Side-chain edits in a minibinder against a DUF4259 protein

The target was a bacterial DUF4259 domain-containing protein. Its site consisted of helices and adjoining loops, where aromatic and small nonpolar side chains lay alongside polar and charged ones.

Target sequence: MGDWGYKVYENDEAADWFASFWESKDFDLLAQEVEQFDPSEENYDTIRAVAHVLIAFGSPYACPFSFIDRLYPTMQATLVILQNMLTPPNDTWSFLDMWGEDPGIVRELEQQIRDLQELLPK

Starting minibinder, 86 residues: HISLKKGVKMAEQLLKLAEKLKASDDPLYRRLGRIVELAGELMHLFAENKGDSEIVDEIHEFLKELIEAKKKQGLDVSELKSIVNQ

Backbone model:
């Protein structure tokens, strides 16, 4: 309960985070979520929401000037988290189990990984 | 200031415009399309699924700011402006 599809925004966790993000409009929240991410807290859908924003604004021409120096480090850290969600390094990483390895969720996650890889230098 | 029903209609128009922009040959318009898509997705979420008119208003204000920023960058924002200012 709390989700109605596999799209990034089709769950209550992401919706709650998006509401907080839009109220503050503080891009530093993106970096905070990534830096504070703990796989045992199971806030994976928040990280998917953070990635969605980073992908949309993941250019110096689109992101707030005050966040430019943190943009690529934050995107890189997010990419690592998404990769671990797809290929768990240990049993603490429960994203795939929580979603029952739904092919839609896997495809969405793979797409976000590809999008971040394309936006990052090299 | 905008009703939830108007928010749903606006979100649908934004998503259609985003698809058109994402198909553009110009990377600046493709990027705009992704931002408009995010705004449309969230407006739809909060207007239809959550019924949160305050967040819908905030997304609407963001779109007004986006229009001005992209107009200053020389982009043709007339279609986006028509949707947002209806």
């Amino acid at each position: 309960m709390g989700d109605w599809g596999y799209k990034v925004y089709e769950n209550d966790e992401a919706a709650d985070w998006f509401a907080s993000f839009w109220e503050s409009k503080d891009f530093d929240l993106l970096a905070q979520e990534v830096e504070q991410f703990d796989p045992s807290e199971e806030n994976y859908d928040t990280i998917r929401a953070v990635a969605h924003v980073l992908i949309a604004f993941g250019s110096p021409y689109a992101c707030p000037f005050s966040f430019i120096d943190r943009l690529y480090p934050t995107m890189q850290a997010t990419l690592v988290i998404l990769q671990n969600m797809l290929t768990p390094p240990n049993d603490t990483w429960s994203f795939l189990d929580m979603w029952g390895e739904d092919p839609g969720i896997v495809r969405e996650l793979e797409q976000q990984i590809r999008d971040l890889q394309e936006l990052l230098p090299k | 200031h905008i009703s939830l029903k108007k928010g749903v209609k606006m979100a649908e128009q934004l998503l259609k415009l985003a698809e058109k922009l994402k198909a553009s040959d110009d990377p600046l318009y493709r990027r705009l399309g992704r931002i408009v898509e995010l705004a449309g997705e969230l407006m739809h979420l909060f207007a239809e699924n959550k019924g949160d008119s305050e967040i819908v208003d905030e997304i609407h204000e963001f779109l007004k700011e986006l229009i001005e920023a992209k107009k200053k960058q020389g982009l043709d924002v007339s279609e986006l402006k028509s949707i947002v200012n209806q």

All complexes described here were modeled, so both contacts and binding outcomes are predictions rather than measurements. Each variant was made from the current lead and compared with it, beginning with the starting design.

Variant 1. L45M and K50R, both in binder helix 2, together gave a predicted gain. Met45 kept the leucine's contacts with target Trp4 and Ala15 and also reached Tyr9. The salt bridge from position 50 moved from target Asp12 to Asp16, and binder Asn49 gained a hydrogen bond to target Trp4. Neither edit could be credited alone, and both were carried forward.

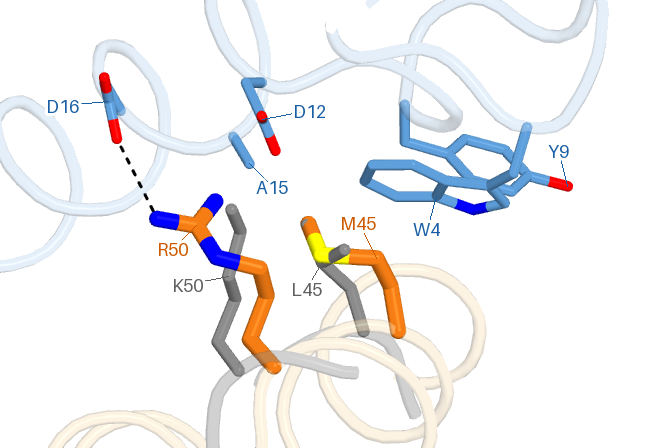
L45M and K50R, with old side chains in gray, new ones in orange, and target Trp4, Tyr9, Asp12, Ala15 and Asp16 in blue. In every panel, a dashed line is a polar contact in that particular model; the discussion ignores those that don't recur across predictions.

Variant 2. R50H made the design far less likely to bind, by the model. Arg50 had formed a salt bridge with target Asp16, whereas the variant could not be placed reliably. Histidine, shorter and mostly uncharged, probably could not sustain that pairing.

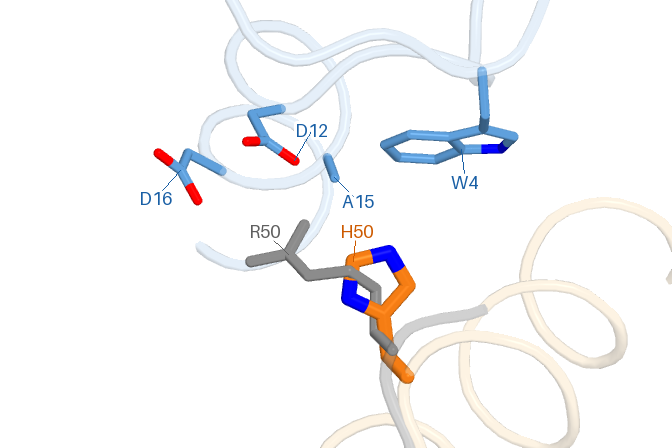
R50H beside target Trp4, Asp12, Ala15 and Asp16.

Variant 3. L38H, in the middle of helix 2, produced a large predicted loss. Leu38 had rested against target Trp22, Ala56 and Phe57. No dependable complex emerged with histidine, plausibly because burying a polar ring in this nonpolar patch was costly.

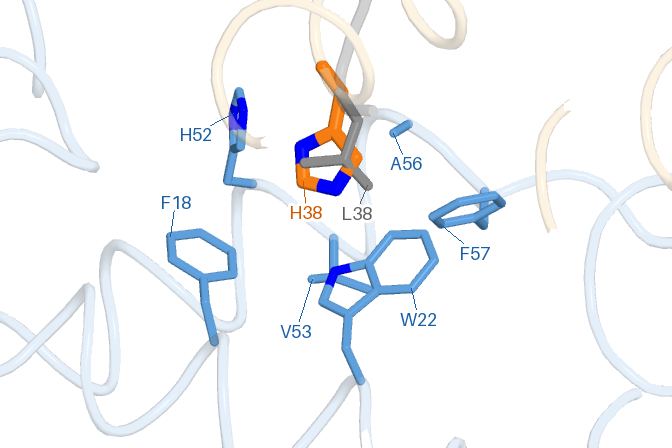
L38H among target Phe18, Trp22, His52, Val53, Ala56 and Phe57.

Variant 4. R31K, early in helix 2, underperformed in silico. Arg31 had donated hydrogen bonds to the backbone of target Ile55 and Ala56 and touched Ala56 and Ala62, while lysine only leaned on Ser59. The Tyr9 contact and Trp4 hydrogen bond gained in variant 1 also disappeared. Keeping the positive charge was evidently not enough to preserve the interactions.

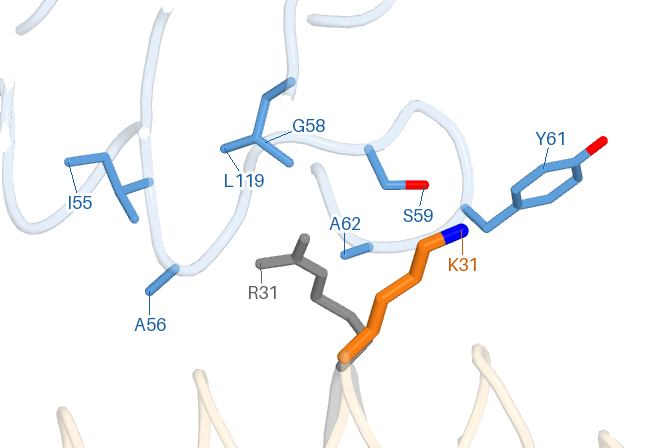
R31K near target Ile55, Ala56, Ser59 and Ala62.

Variant 5. Combining I35W in helix 2 with F62T in helix 3 led to a predicted loss. Trp35 met target Phe57, as isoleucine had. Thr62 stayed against target Trp22 and Lys25 and added a hydrogen bond to Trp22, but no longer reached Phe57. Binder Arg31 also lost its bond to target Ile55, and binder Leu38 its contact with Ala56. Poorer nonpolar packing may have been responsible, though the edits were not separated.

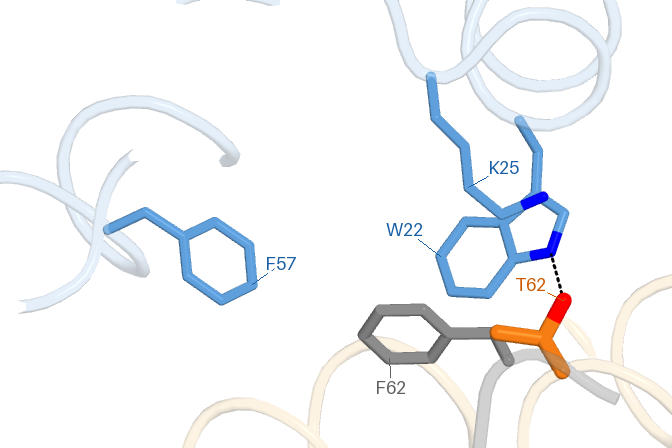
F62T with target Trp22, Lys25 and Phe57.

Variant 6. I55V, in binder helix 3, left the prediction essentially unchanged. Both side chains touched target Ala19, suggesting that the extra methyl group mattered little. The links from binder Met45 to target Tyr9 and from Asn49 to Trp4, the latter a hydrogen bond, lapsed without evident cost. The edit was not kept.

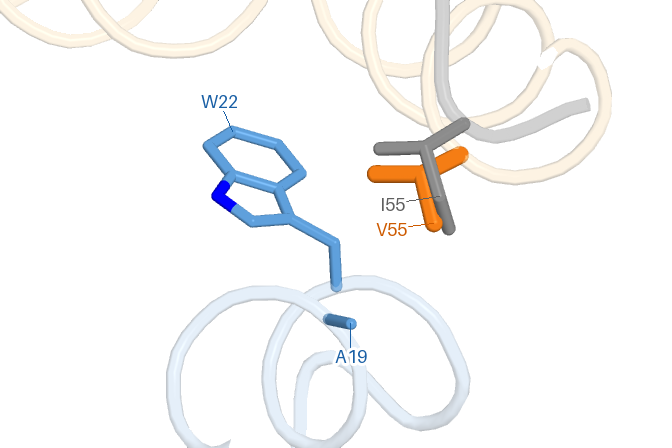
Binder edit I55V beside target Ala19 and Trp22.

Variant 7. With E41R in helix 2, the design underperformed severely in silico. Glu41 had lain against target Tyr9 and hydrogen-bonded to His52, and the variant had no trustworthy bound arrangement. Arginine is longer, oppositely charged and a donor rather than an acceptor, any of which could have spoiled the fit.

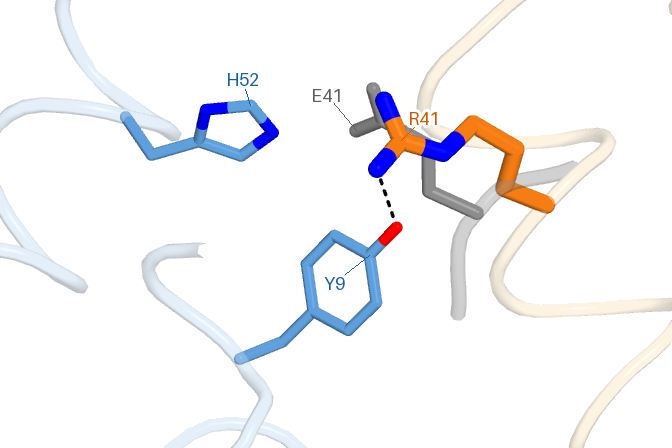
E41R with target Tyr9 and His52.

Variant 8. E58R, in helix 3, was less likely to bind, by the model. Glu58 had only grazed target Trp22 and Glu23. Arginine settled against Glu23, and binder Leu38 gained a contact with target His52. These added contacts did not explain the loss.

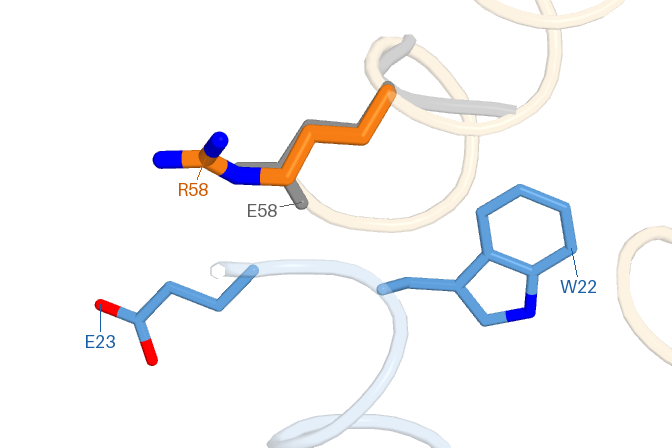
E58R next to target Trp22 and Glu23.

Variant 9. M45W brought a large predicted loss. Met45 had fitted among target Trp4, Tyr9 and Ala15, but the tryptophan variant found no convincing placement. A space that accepted leucine and methionine was probably too tight for a rigid double ring.

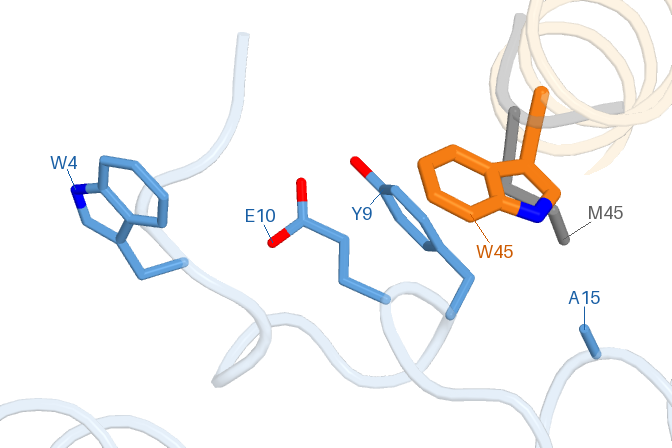
M45W among target Trp4, Tyr9, Glu10 and Ala15.

Variant 10. M45Y and F46Y, neighbors in helix 2, together made binding far less likely, by the model. Met45 had contacted target Trp4, Tyr9 and Ala15, and binder Phe46 had covered target Ala15, Phe18 and Ala19. The new complex was too uncertain to interpret. Crowding at position 45 or a buried hydroxyl at 46 could each have contributed.

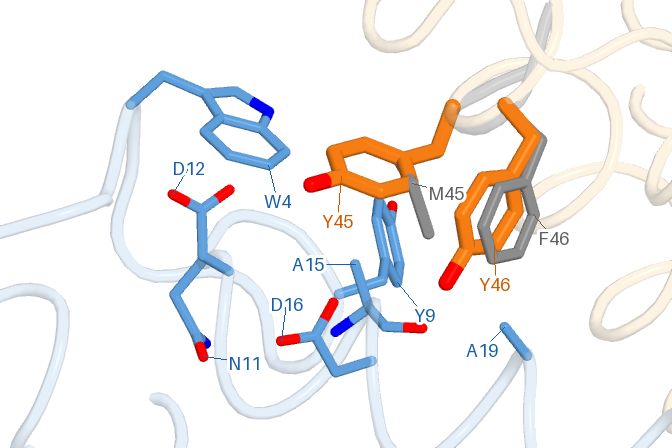
M45Y and F46Y, laid onto the earlier design's pose, near target Trp4, Tyr9, Ala15 and Ala19.

Variant 11. N49W, late in helix 2, resulted in a predicted loss. Tryptophan still touched target Trp4 but lacked asparagine's hydrogen bond to it. Binder Met45 left target Tyr9, while binder Arg50 gained a salt bridge to Asp12. Since variant 6 had tolerated the same missing contacts, the added bulk may have mattered more.

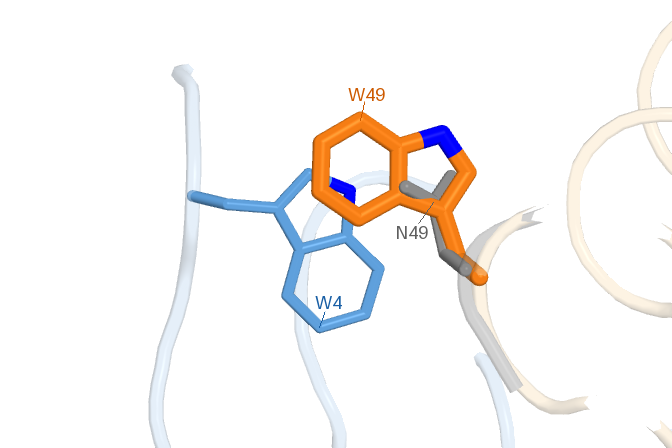
N49W against target Trp4.

Variant 12. E58N outperformed the current lead in silico. Like glutamate, asparagine only skimmed target Trp22 and Glu23, and it also brushed Lys25. Binder Arg31 gained a contact with target Gly58, while Met45 lost target Tyr9 and Asn49 its hydrogen bond. Removing a negative charge near Glu23 may have helped, but arginine had done that too, so small size or neutrality presumably counted as well. The edit was carried forward.

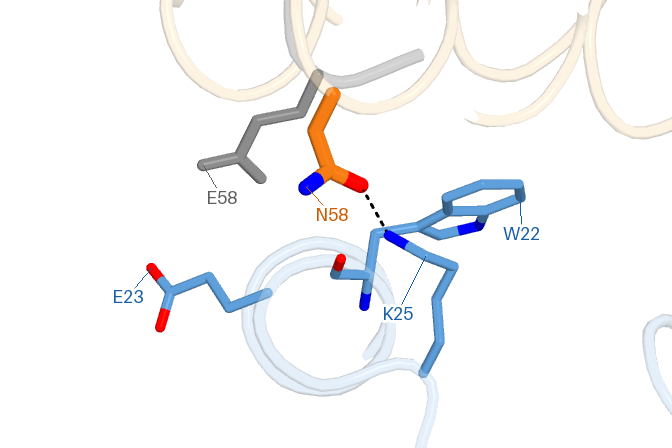
E58N near target Trp22, Glu23 and Lys25.

Variant 13. The helix 2 pair I35Y and F46V caused a steep predicted loss. In the current lead, Ile35 met target Phe57, and Phe46 met target Phe18 and Ala19. The variant yielded no reliable binding geometry. Tyrosine might have crowded one patch, or valine left a gap at the other.

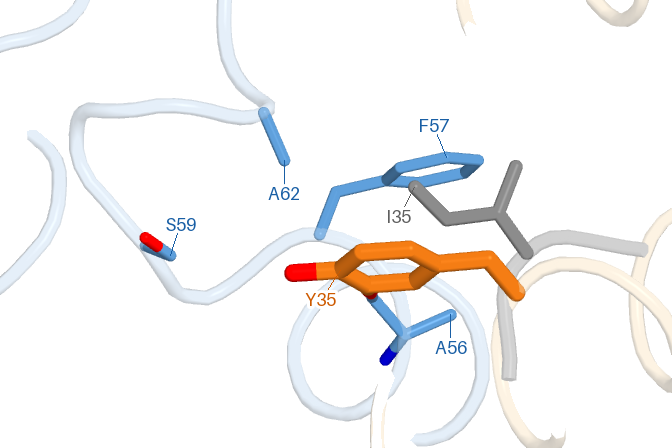
I35Y with target Ala56, Phe57, Ser59 and Ala62.

Variant 14. R50K, which restored the starting residue, underperformed in silico. In the current lead, Arg50 formed salt bridges with target Asp12 and Asp16 and a hydrogen bond to the Asp12 backbone. Lysine touched target Trp4 but kept only the Asp12 bridge. Arginine's broad guanidinium group seemed better suited to spanning the two acids.

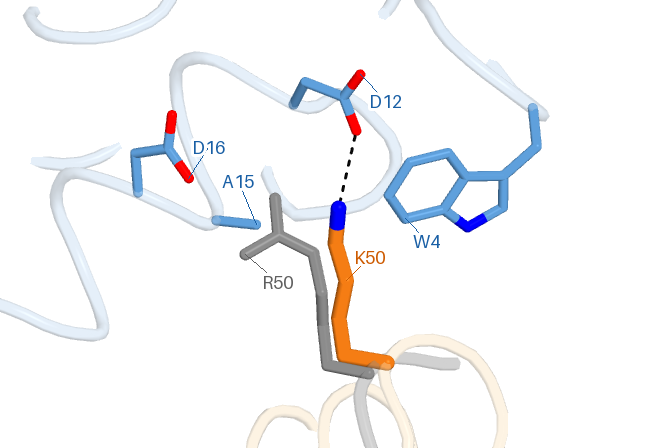
R50K beside target Trp4, Asp12, Ala15 and Asp16.

Variant 15. I59V, in helix 3, left the design much less likely to bind, by the model. Both residues contacted target Trp22. Binder Arg31 traded target Gly58 for Ala56, binder Arg34 gained a salt bridge to target Asp115, and Met45 regained Tyr9. Valine may have packed less snugly, but the contacts did not account for so large a loss.

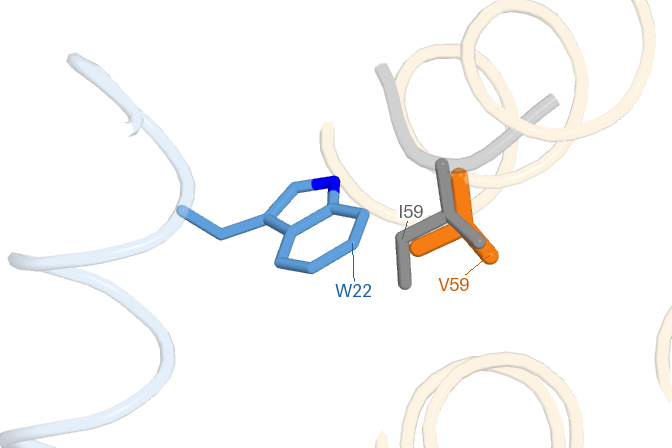
I59V against target Trp22.

Variant 16. R31D gave a large predicted gain. Aspartate gave up arginine's bonds to the backbone of target Ile55 and Ala56 and its contact with Gly58, but stayed against Ala62 and hydrogen-bonded to Ser59. Binder Arg34 took over the bond to target Ile55, while binder Leu28 and Met45 reached target Tyr61 and Tyr9, respectively. Unlike lysine, the short acceptor apparently engaged the target loop while making room for its neighbors. The edit was kept.

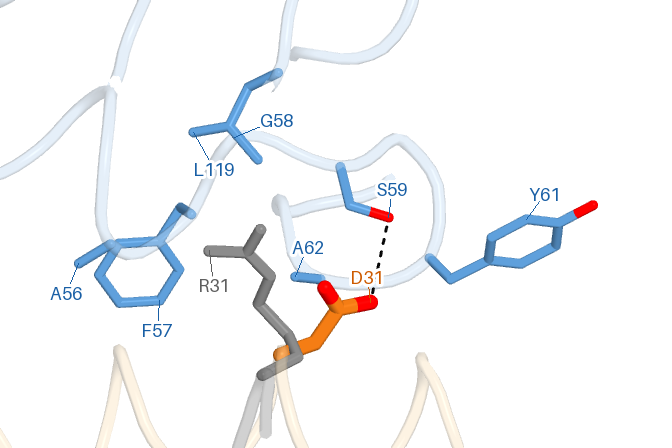
R31D near target Ala56, Gly58, Ser59, Tyr61 and Ala62.

The best design overall was variant 16, carrying R31D, L45M, K50R and E58N. It far outperformed the starting design in silico, and its interface was modeled with confidence.

Final sequence: HISLKKGVKMAEQLLKLAEKLKASDDPLYRDLGRIVELAGELMHMFAENRGDSEIVDNIHEFLKELIEAKKKQGLDVSELKSIVNQ

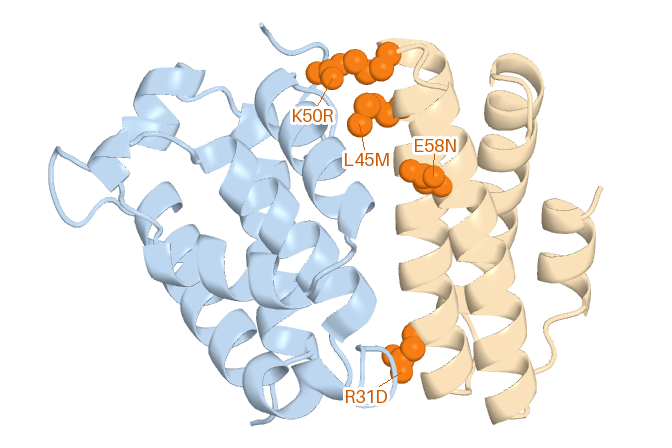
The final complex, with the target in pale blue, the binder in pale orange, and side chains that differ from the start as orange spheres.

Against this target, the predictions favored a closely fitted nonpolar center. In binder helix 2, Ile35 and Leu38 covered the patch around target Phe57, Leu42 and Phe46 covered target Phe18, Ala19 and Trp22, and flexible Met45 met target Tyr9 and Ala15. From helix 3, Ile59 and Phe62 lay against target Trp22. Valine was tolerated at binder position 55 but not at 59.

Around that center, the predictions favored specific polar partners: binder Asp31 for target Ser59, Arg34 for the target Ile55 backbone, Glu41 for target His52, and Arg50 for target Asp12 and Asp16, with a small neutral residue at binder position 58. They disfavored bulky aromatics at binder positions 45 and 49, histidine at 38 or 50, lysine at 31 or 50, and arginine at 41 or 58. Paired edits that enlarged Ile35 while shrinking Phe46 or Phe62 also gave predicted losses.